# Editing a nanobody against the IPT/TIG domain of a worm transcription activator

The surface this nanobody covers is made mostly of β-strands and a few adjoining loop residues, with hydrophobic side chains lying among polar and charged ones. It belongs to the IPT/TIG domain of calmodulin-binding transcription activator homolog 1 from *Caenorhabditis elegans*. Every structure and outcome described here is computed, not measured.

Target sequence: EMTPSSSSLKGGQKMLVVGGYYRKGHEYKISFGRGRMMPAVLIHAGVLSCVIPPSAKPEVVQIRVFCNGQAISTASEFTYE

Starting nanobody: EVQLVESGGGLVQAGDSLRLSCTASGRSISDLATAWFRQAPGKEREFVSVILSRYGYTDYADSVRGRFSISADSAKNTVYLQMNSLKPEDTAVYYCAVKINIKGIVHSSVRNYDHWGQGTQVTVSS

Structure prediction before any mutation:
């Protein structure tokens, strides 16, 4: 059984998002729920990296990948603990 | 179901090398994120290294960067951790762990891994 992505409330660790068709020269960001948009760096073919933002409380949020301001992924769950 | 078998631990002298192996069954390592963690007595389990072999991505904890190297052999469905220039502070039980769904992974976090091996002891004497 798969374990969903999770982090402590402090944030600051890197999260990798893998498997997409990501292209050099495009601007990527990853949203962590409403209002928390983090820059994402293409570090390998098919691999984005971003720093996880902190959260004030334990919660489950939806994450999405954006390219040049447009959502390019469906939402996935991310848990702050 | 994924099963993991670690091997290669032992007692060595400071400055020596060891290679740990983690052989997976049930799924191809190319579909997994495979990591090594270690736990010294009285300490929390800490991240050592990760490989996402399909993507050619590796990463290391700062404490081992430059000394340890992670690699994969897809034909044997095995991930290796080559540990060089071993120090007494590397003494720990080393665990292999995998995450099956790698769409979003906090690779340094114990909680993100689905299956764990039973561990192999590495002891480095001074």
């Amino acid at each position: 059984e798969m374990t969903p992505s999770s982090s402590s409330l402090k944030g600051g660790q890197k999260m990798l998002v893998v498997g997409g068709y990501y292209r050099k020269g495009h601007e990527y960001k990853i949203s962590f729920g409403r209002g928390r948009m983090m820059p994402a760096v293409l570090i390998h073919a098919g691999v984005l990296s971003c720093v996880i933002p902190p959260s004030a409380k334990p919660e489950v949020v939806q994450i999405r990948v954006f390219c040049n301001g447009q959502a390019i992924s469906t939402a996935s769950e991310f848990t702050y603990e | 179901e994924v099963q993991l078998v670690e091997s290669g631990g032992g007692l060595v002298q400071a400055g020596d090398s060891l290679r740990l192996s983690c052989t997976a069954s049930g799924r191809s390592i190319s579909d997994l994120a495979t990591a090594w963690f270690r736990q010294a007595p009285g300490k929390e389990r800490e991240f050592v290294s990760v490989i996402l072999s399909r993507y050619g991505y590796t990463d290391y904890a700062d404490s081992v960067r430059g000394r340890f190297s992670i690699s994969a052999d897809s034909a044997k469905n095995t991930v290796y951790l080559q540990m060089n220039s071993l120090k007494p502070e590397d003494t720990a039980v080393y665990y292999c762990a995998v995450k099956i769904n790698i769409k979003g992974i906090v690779h340094s976090s114990v909680r993100n891994y689905d299956h764990w091996g039973q561990g192999t002891q590495v002891t480095v004497s001074s």

Residues are numbered sequentially along each chain, not by an antibody scheme. In the starting model, the binder's CDR3 loop pairs with a target strand, through backbone hydrogen bonds from Lys103 and Ile105 to target Val18 and Leu16. From the binder's CDR2 loop, Tyr55 covers target Val18, Gly19 and Val47, while Tyr57 covers target Leu16, Ile43 and His44. Each trial modifies the current lead, the best design so far, and is compared with it.

## Trial 1: R111L

R111L leaves predicted affinity about the same. Binder Arg111, in CDR3, lies against target Glu81 and forms a salt bridge with it, whereas leucine only grazes target Ser6 and Glu81. The bridge seems to add little, as is common when water competes for both charges. The starting design remains the current lead.

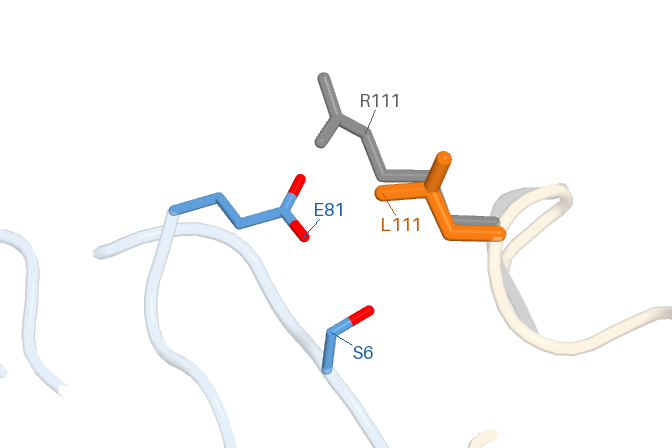
R111L beside target Ser6 and Glu81, with the old side chain in gray, the new one in orange and target residues in blue. Throughout, dashed lines are the polar contacts of just the one model drawn; the discussion ignores those that don't recur across predictions.

## Trial 2: R111K

The calculation is indifferent to R111K. Lysine keeps the positive charge and the salt bridge to target Glu81, though it loses arginine's broader contact with that residue. Keeping the bridge and removing it thus give similar results, and binder Arg111 stays.

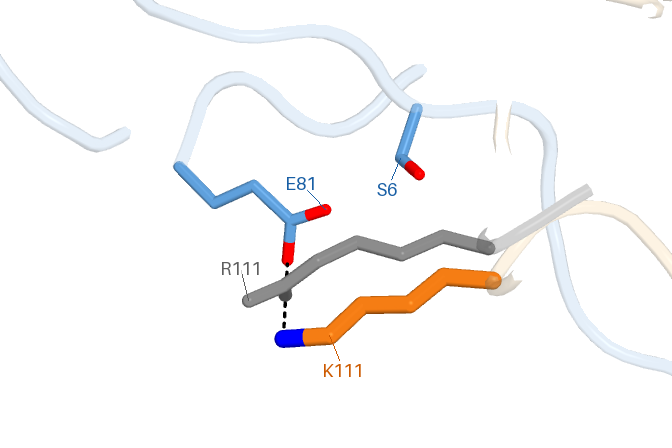
R111K with target Ser6 and Glu81.

## Trial 3: Y55Q

With Y55Q, predicted affinity holds steady. Glutamine still rests against target Val18 and Val47 but gives up the tyrosine's contact with Gly19. Backbone hydrogen bonds appear from this position to target His44 and from binder Gly104 to target Leu16. These may offset the missing ring, but the edit is not kept.

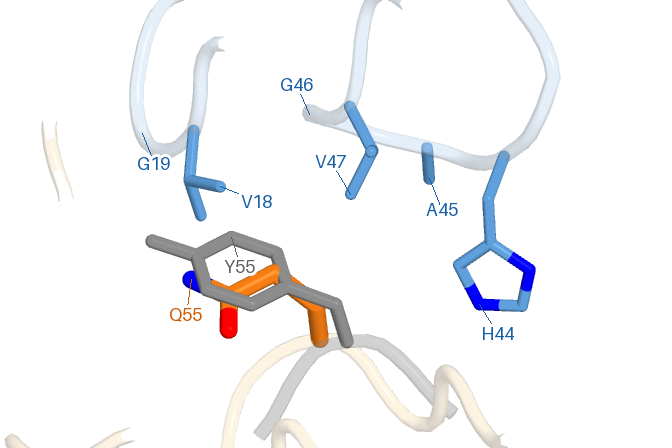
Y55Q among target Val18, Gly19, His44 and Val47.

## Trial 4: Y55N

Y55N is neither favored nor disfavored by the calculation. The shorter asparagine leaves target Val18, Gly19 and Val47 and settles against target His44, with a backbone hydrogen bond to it. An aromatic ring appears dispensable at binder position 55, although the current lead retains its tyrosine.

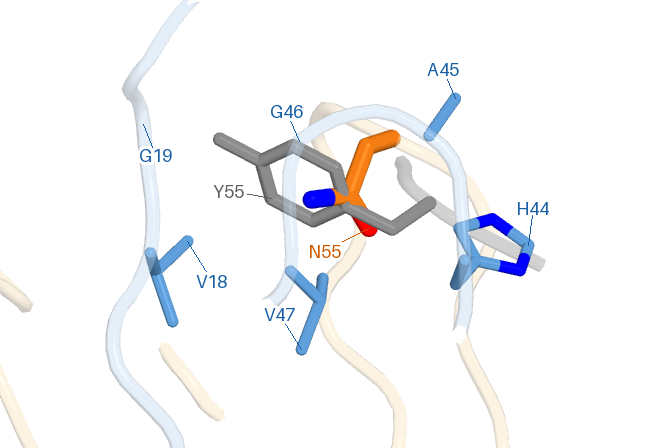
Y55N near target Val18, Gly19, His44 and Val47.

## Trial 5: S109I+N112L+Y113V

Predicted affinity falls sharply with S109I+N112L+Y113V. In the current lead, binder Asn112 hydrogen-bonds to the backbone of target Ser6, while binder Ser109 and Tyr113 brush target Gln13 and Thr3, respectively. The variant cannot be placed reliably on the target, so its contacts are unknown. Aliphatic side chains may suit this polar margin poorly, but no single edit can be blamed, and all are dropped.

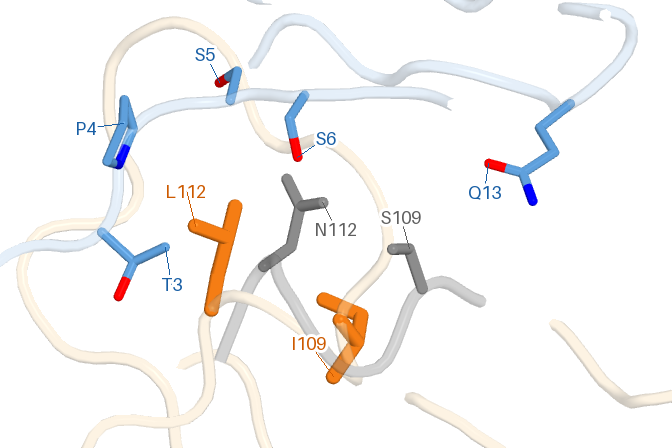
The N112L and S109I edits, with target Thr3, Pro4, Ser5, Ser6 and Gln13.

## Trial 6: Y55I+V106N+R111H

Y55I+V106N+R111H is strongly disfavored by the calculation and is discarded. Before the edits, binder Tyr55 covers the patch around target Val18, binder Arg111 pairs with target Glu81, and binder Val106 nestles among target Gln13, Met15 and Ile52. Afterward there is no trustworthy model of the complex.

Since positions 55 and 111 have tolerated other edits, suspicion falls on V106N, which would put a polar amide against largely hydrophobic neighbors. This remains an inference, because none of these edits is tested alone.

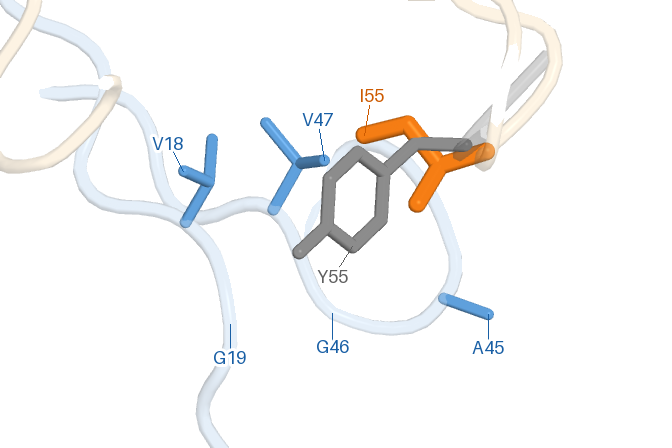
Y55I, with the variant laid onto the earlier design's pose, near target Val18, Gly19 and Val47.

## Trial 7: Y55F+N101L+V106L

Y55F+N101L+V106L makes no real difference to predicted affinity. The binder nevertheless shifts. Its Phe55 lies against target Val18 and Val47 and makes a backbone hydrogen bond to His44, while its residue 101 moves from target Met2 to Val18.

Binder Leu106 leaves the valine's site and takes over the backbone pairing with target Leu16 from binder Ile105, which now meets target Met15. Binder Gly104 pairs with target Val18. CDR3 appears to have slid by one residue into a comparable arrangement. The starting design is still the current lead.

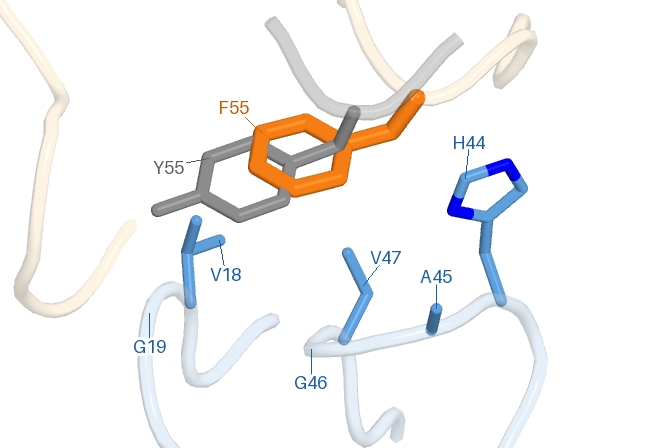
The Y55F edit with target Val18, Gly19, His44 and Val47.

## Trial 8: S109D

Predicted affinity rises with S109D, and this variant becomes the current lead. Binder Ser109 only skims target Gln13. Aspartate also comes within reach of target Ser6, Ser7 and Ser8, still lightly, and binder Arg111 gains contact with target Ser8. A carboxylate may suit this hydroxyl-rich stretch or help position the nearby arginine, but such faint contacts do not fully explain the gain.

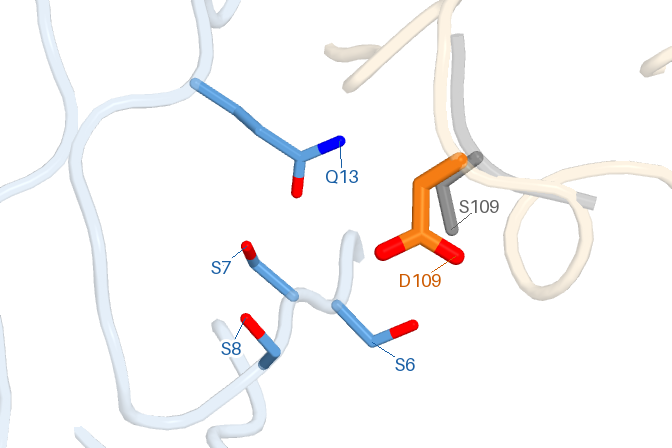
S109D alongside target Ser6, Ser7, Ser8 and Gln13.

## Trial 9: G104I

The calculation favors G104I, which is carried forward. Binder Gly104 offers only a backbone hydrogen bond to target Ser5. Isoleucine keeps that bond and adds a side chain that fits against target Ser5, Met15, Ile63 and Ser76.

The likely benefit is burial of hydrophobic surface that glycine leaves uncovered. A β-branched residue also prefers an extended backbone, which could steady the strand pairing on either side.

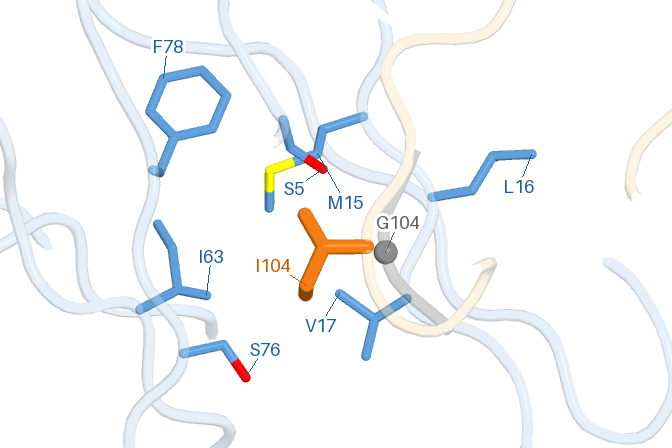
G104I among target Ser5, Met15, Ile63, Ser76 and their neighbors.

## Trial 10: N112D

After N112D, predicted affinity is essentially unchanged. Binder Asn112 hydrogen-bonds to the backbone of target Ser6, while aspartate makes only glancing contact with target Pro4, Ser5 and Ser6. Elsewhere, binder Ile105 gains target Val18 and binder Val106 loses target Phe78. The hydrogen bond seems unnecessary in this design, but the edit is not adopted.

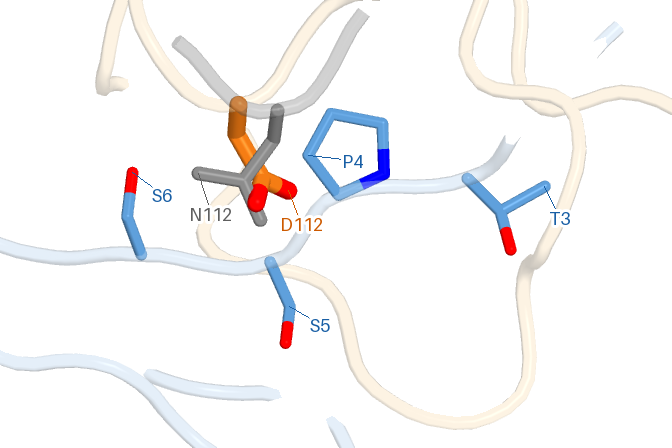
N112D next to target Thr3, Pro4, Ser5 and Ser6.

## Trial 11: D59S

D59S comes out level with the current lead in the calculation. Binder Asp59, in CDR2, forms a salt bridge with target Lys14, and serine makes no lasting contact in its place. Contacts from binder Val106 to target Met15 and from binder His107 to target Lys14 also lapse. This charge pair, too, appears to contribute little. Asp59 stays.

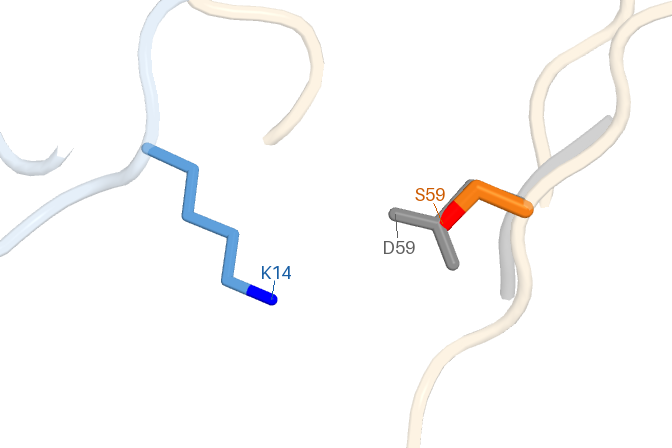
D59S and target Lys14.

## Trial 12: L52E

L52E brings a large fall in predicted affinity and is rejected. Binder Leu52, in CDR2, sits against target Val18, which glutamate hardly reaches. Binder His107 loses target Lys14, although binder Tyr55 picks up target Gly46. The probable cost is lost hydrophobic contact, perhaps compounded by placing a charge where water has limited access.

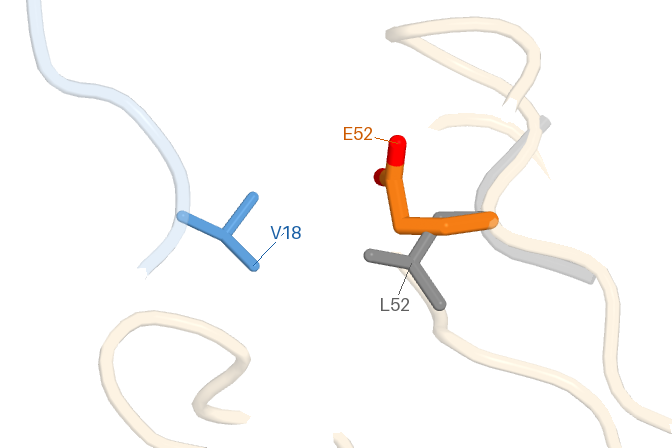
L52E and target Val18.

## Trial 13: L52Q

The calculation heavily disfavors L52Q, so binder Leu52 is retained. Glutamine has no stable contact with target Val18 or any other target residue. Binder Tyr55 also loses a backbone hydrogen bond to target His44, and binder His107 loses target Lys14 and Leu16.

Because glutamine is neutral, charge alone cannot explain both results at position 52. The simpler reading is that this site needs a nonpolar side chain.

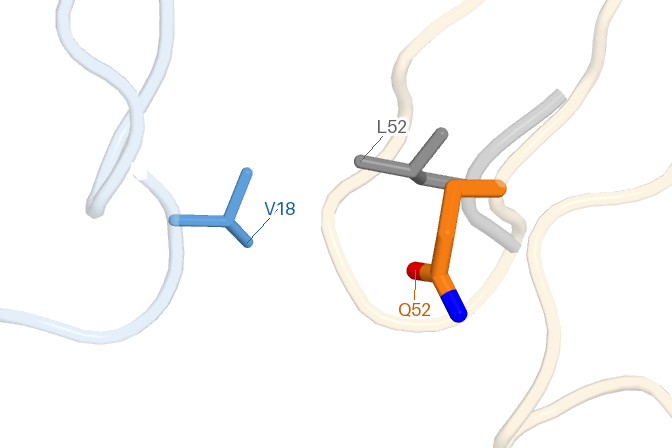
L52Q and target Val18.

## Trial 14: R111N

Predicted affinity scarcely moves with R111N. The salt bridge to target Glu81 disappears, and asparagine only brushes target Thr3 and Ser6. Binder position 111 has now accepted hydrophobic, charged and small polar replacements, none with an advantage, so arginine remains.

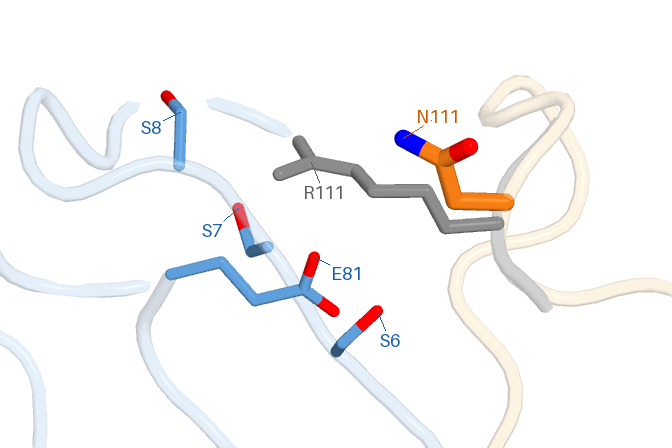
R111N with target Ser6, Ser7, Ser8 and Glu81.

## Trial 15: I104V

I104V roughly ties with the current lead in predicted affinity. Valine preserves the backbone hydrogen bond to target Ser5 and the contacts with Ser5 and Met15, but no longer reaches target Ile63 or Ser76. Binder Asp114 gains contact with target Met2. A branched side chain against Met15 may therefore supply most of the benefit over glycine. Binder Ile104 is kept.

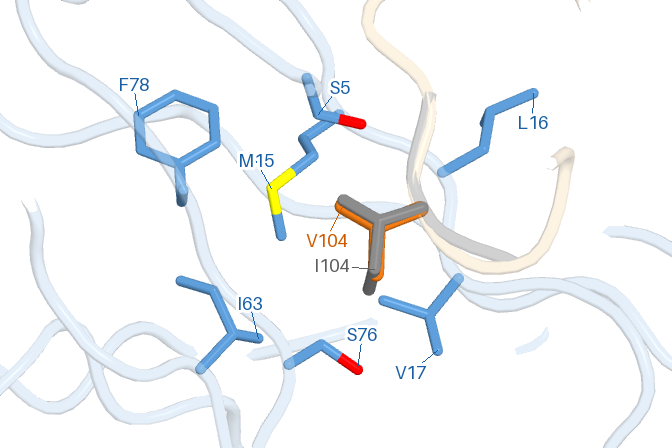
I104V among target Ser5, Met15, Ile63, Ser76 and their neighbors.

## Trial 16: N101R+I102L+H107P

With N101R+I102L+H107P, predicted affinity rises, and all three edits enter the current lead. Binder Leu102 rests against target Val18, which isoleucine only grazed. Binder Pro107 keeps the histidine's contact with target Leu16 but not with Lys14. Binder Arg101 has no persistent partner on the target, where asparagine lightly touched target Met2.

Better coverage of Val18 could help, as could a loop stiffened by proline, but the contributions cannot be separated.

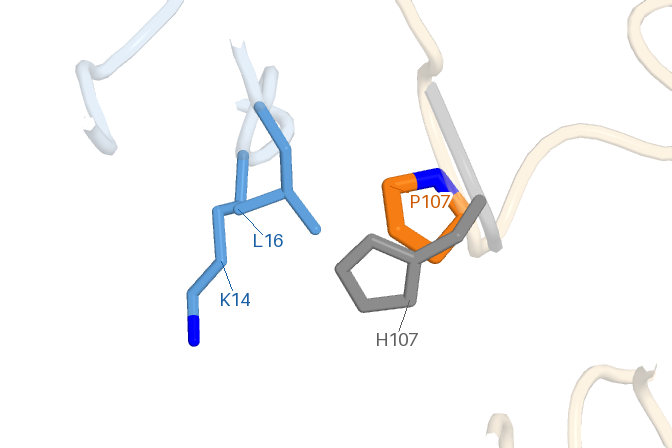
The H107P edit with target Lys14 and Leu16.

## Trial 17: G56L

G56L has no appreciable effect on predicted affinity. Binder Gly56, in CDR2, makes a backbone hydrogen bond to target His44, which leucine merely skims. Binder Ile104 meanwhile regains target Ser76, a contact that comes and goes between models. The added side chain seems to find little to bury, and glycine stays.

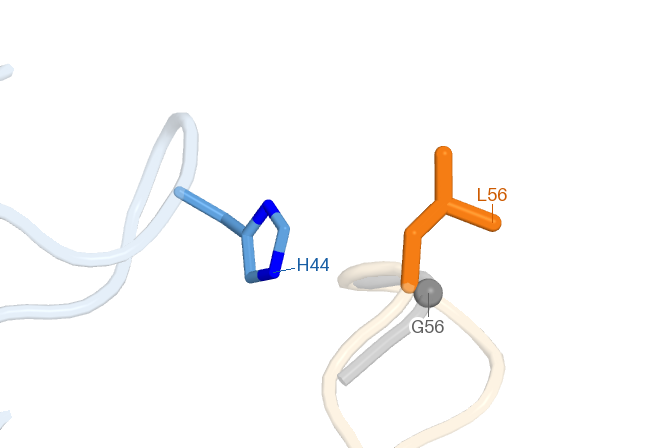
G56L and target His44.

## The final design

The best design overall is the one from trial 16, carrying N101R+I102L+G104I+H107P+S109D. The calculation strongly favors it over the starting nanobody, and its interface is modelled with confidence.

Final sequence: EVQLVESGGGLVQAGDSLRLSCTASGRSISDLATAWFRQAPGKEREFVSVILSRYGYTDYADSVRGRFSISADSAKNTVYLQMNSLKPEDTAVYYCAVKIRLKIIVPSDVRNYDHWGQGTQVTVSS

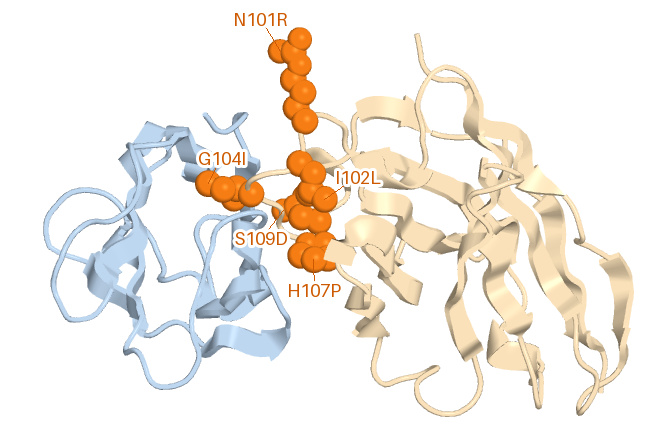
The whole final complex, with the target in pale blue, the binder in pale orange and side chains that differ from the start as orange spheres.

## What this target wants from a binder

The predictions favor a CDR3 that pairs with the target strand at Leu16 and Val18, here through the backbone of binder Ile105 and Lys103, with nonpolar side chains around that pairing. The clearest preferences are leucine at binder position 52, against target Val18, and isoleucine or valine at binder position 104, against target Met15. Binder Val106 extends this cover to target Ile52 and Phe78, and binder Tyr57 to target Ile43, though neither is tested alone. Binder Leu102 and Pro107 are supported only as a group with Arg101.

Beside the target's run of serines, the predictions favor aspartate at binder position 109. Binder positions 55 and 111 accept varied side chains, and the salt bridges to target Lys14 and Glu81 can each be removed with little predicted cost.

The calculations argue most directly against polar or charged replacements for binder Leu52. They also disfavor making binder positions 109, 112 and 113 aliphatic together and, less certainly, placing a polar residue at binder position 106.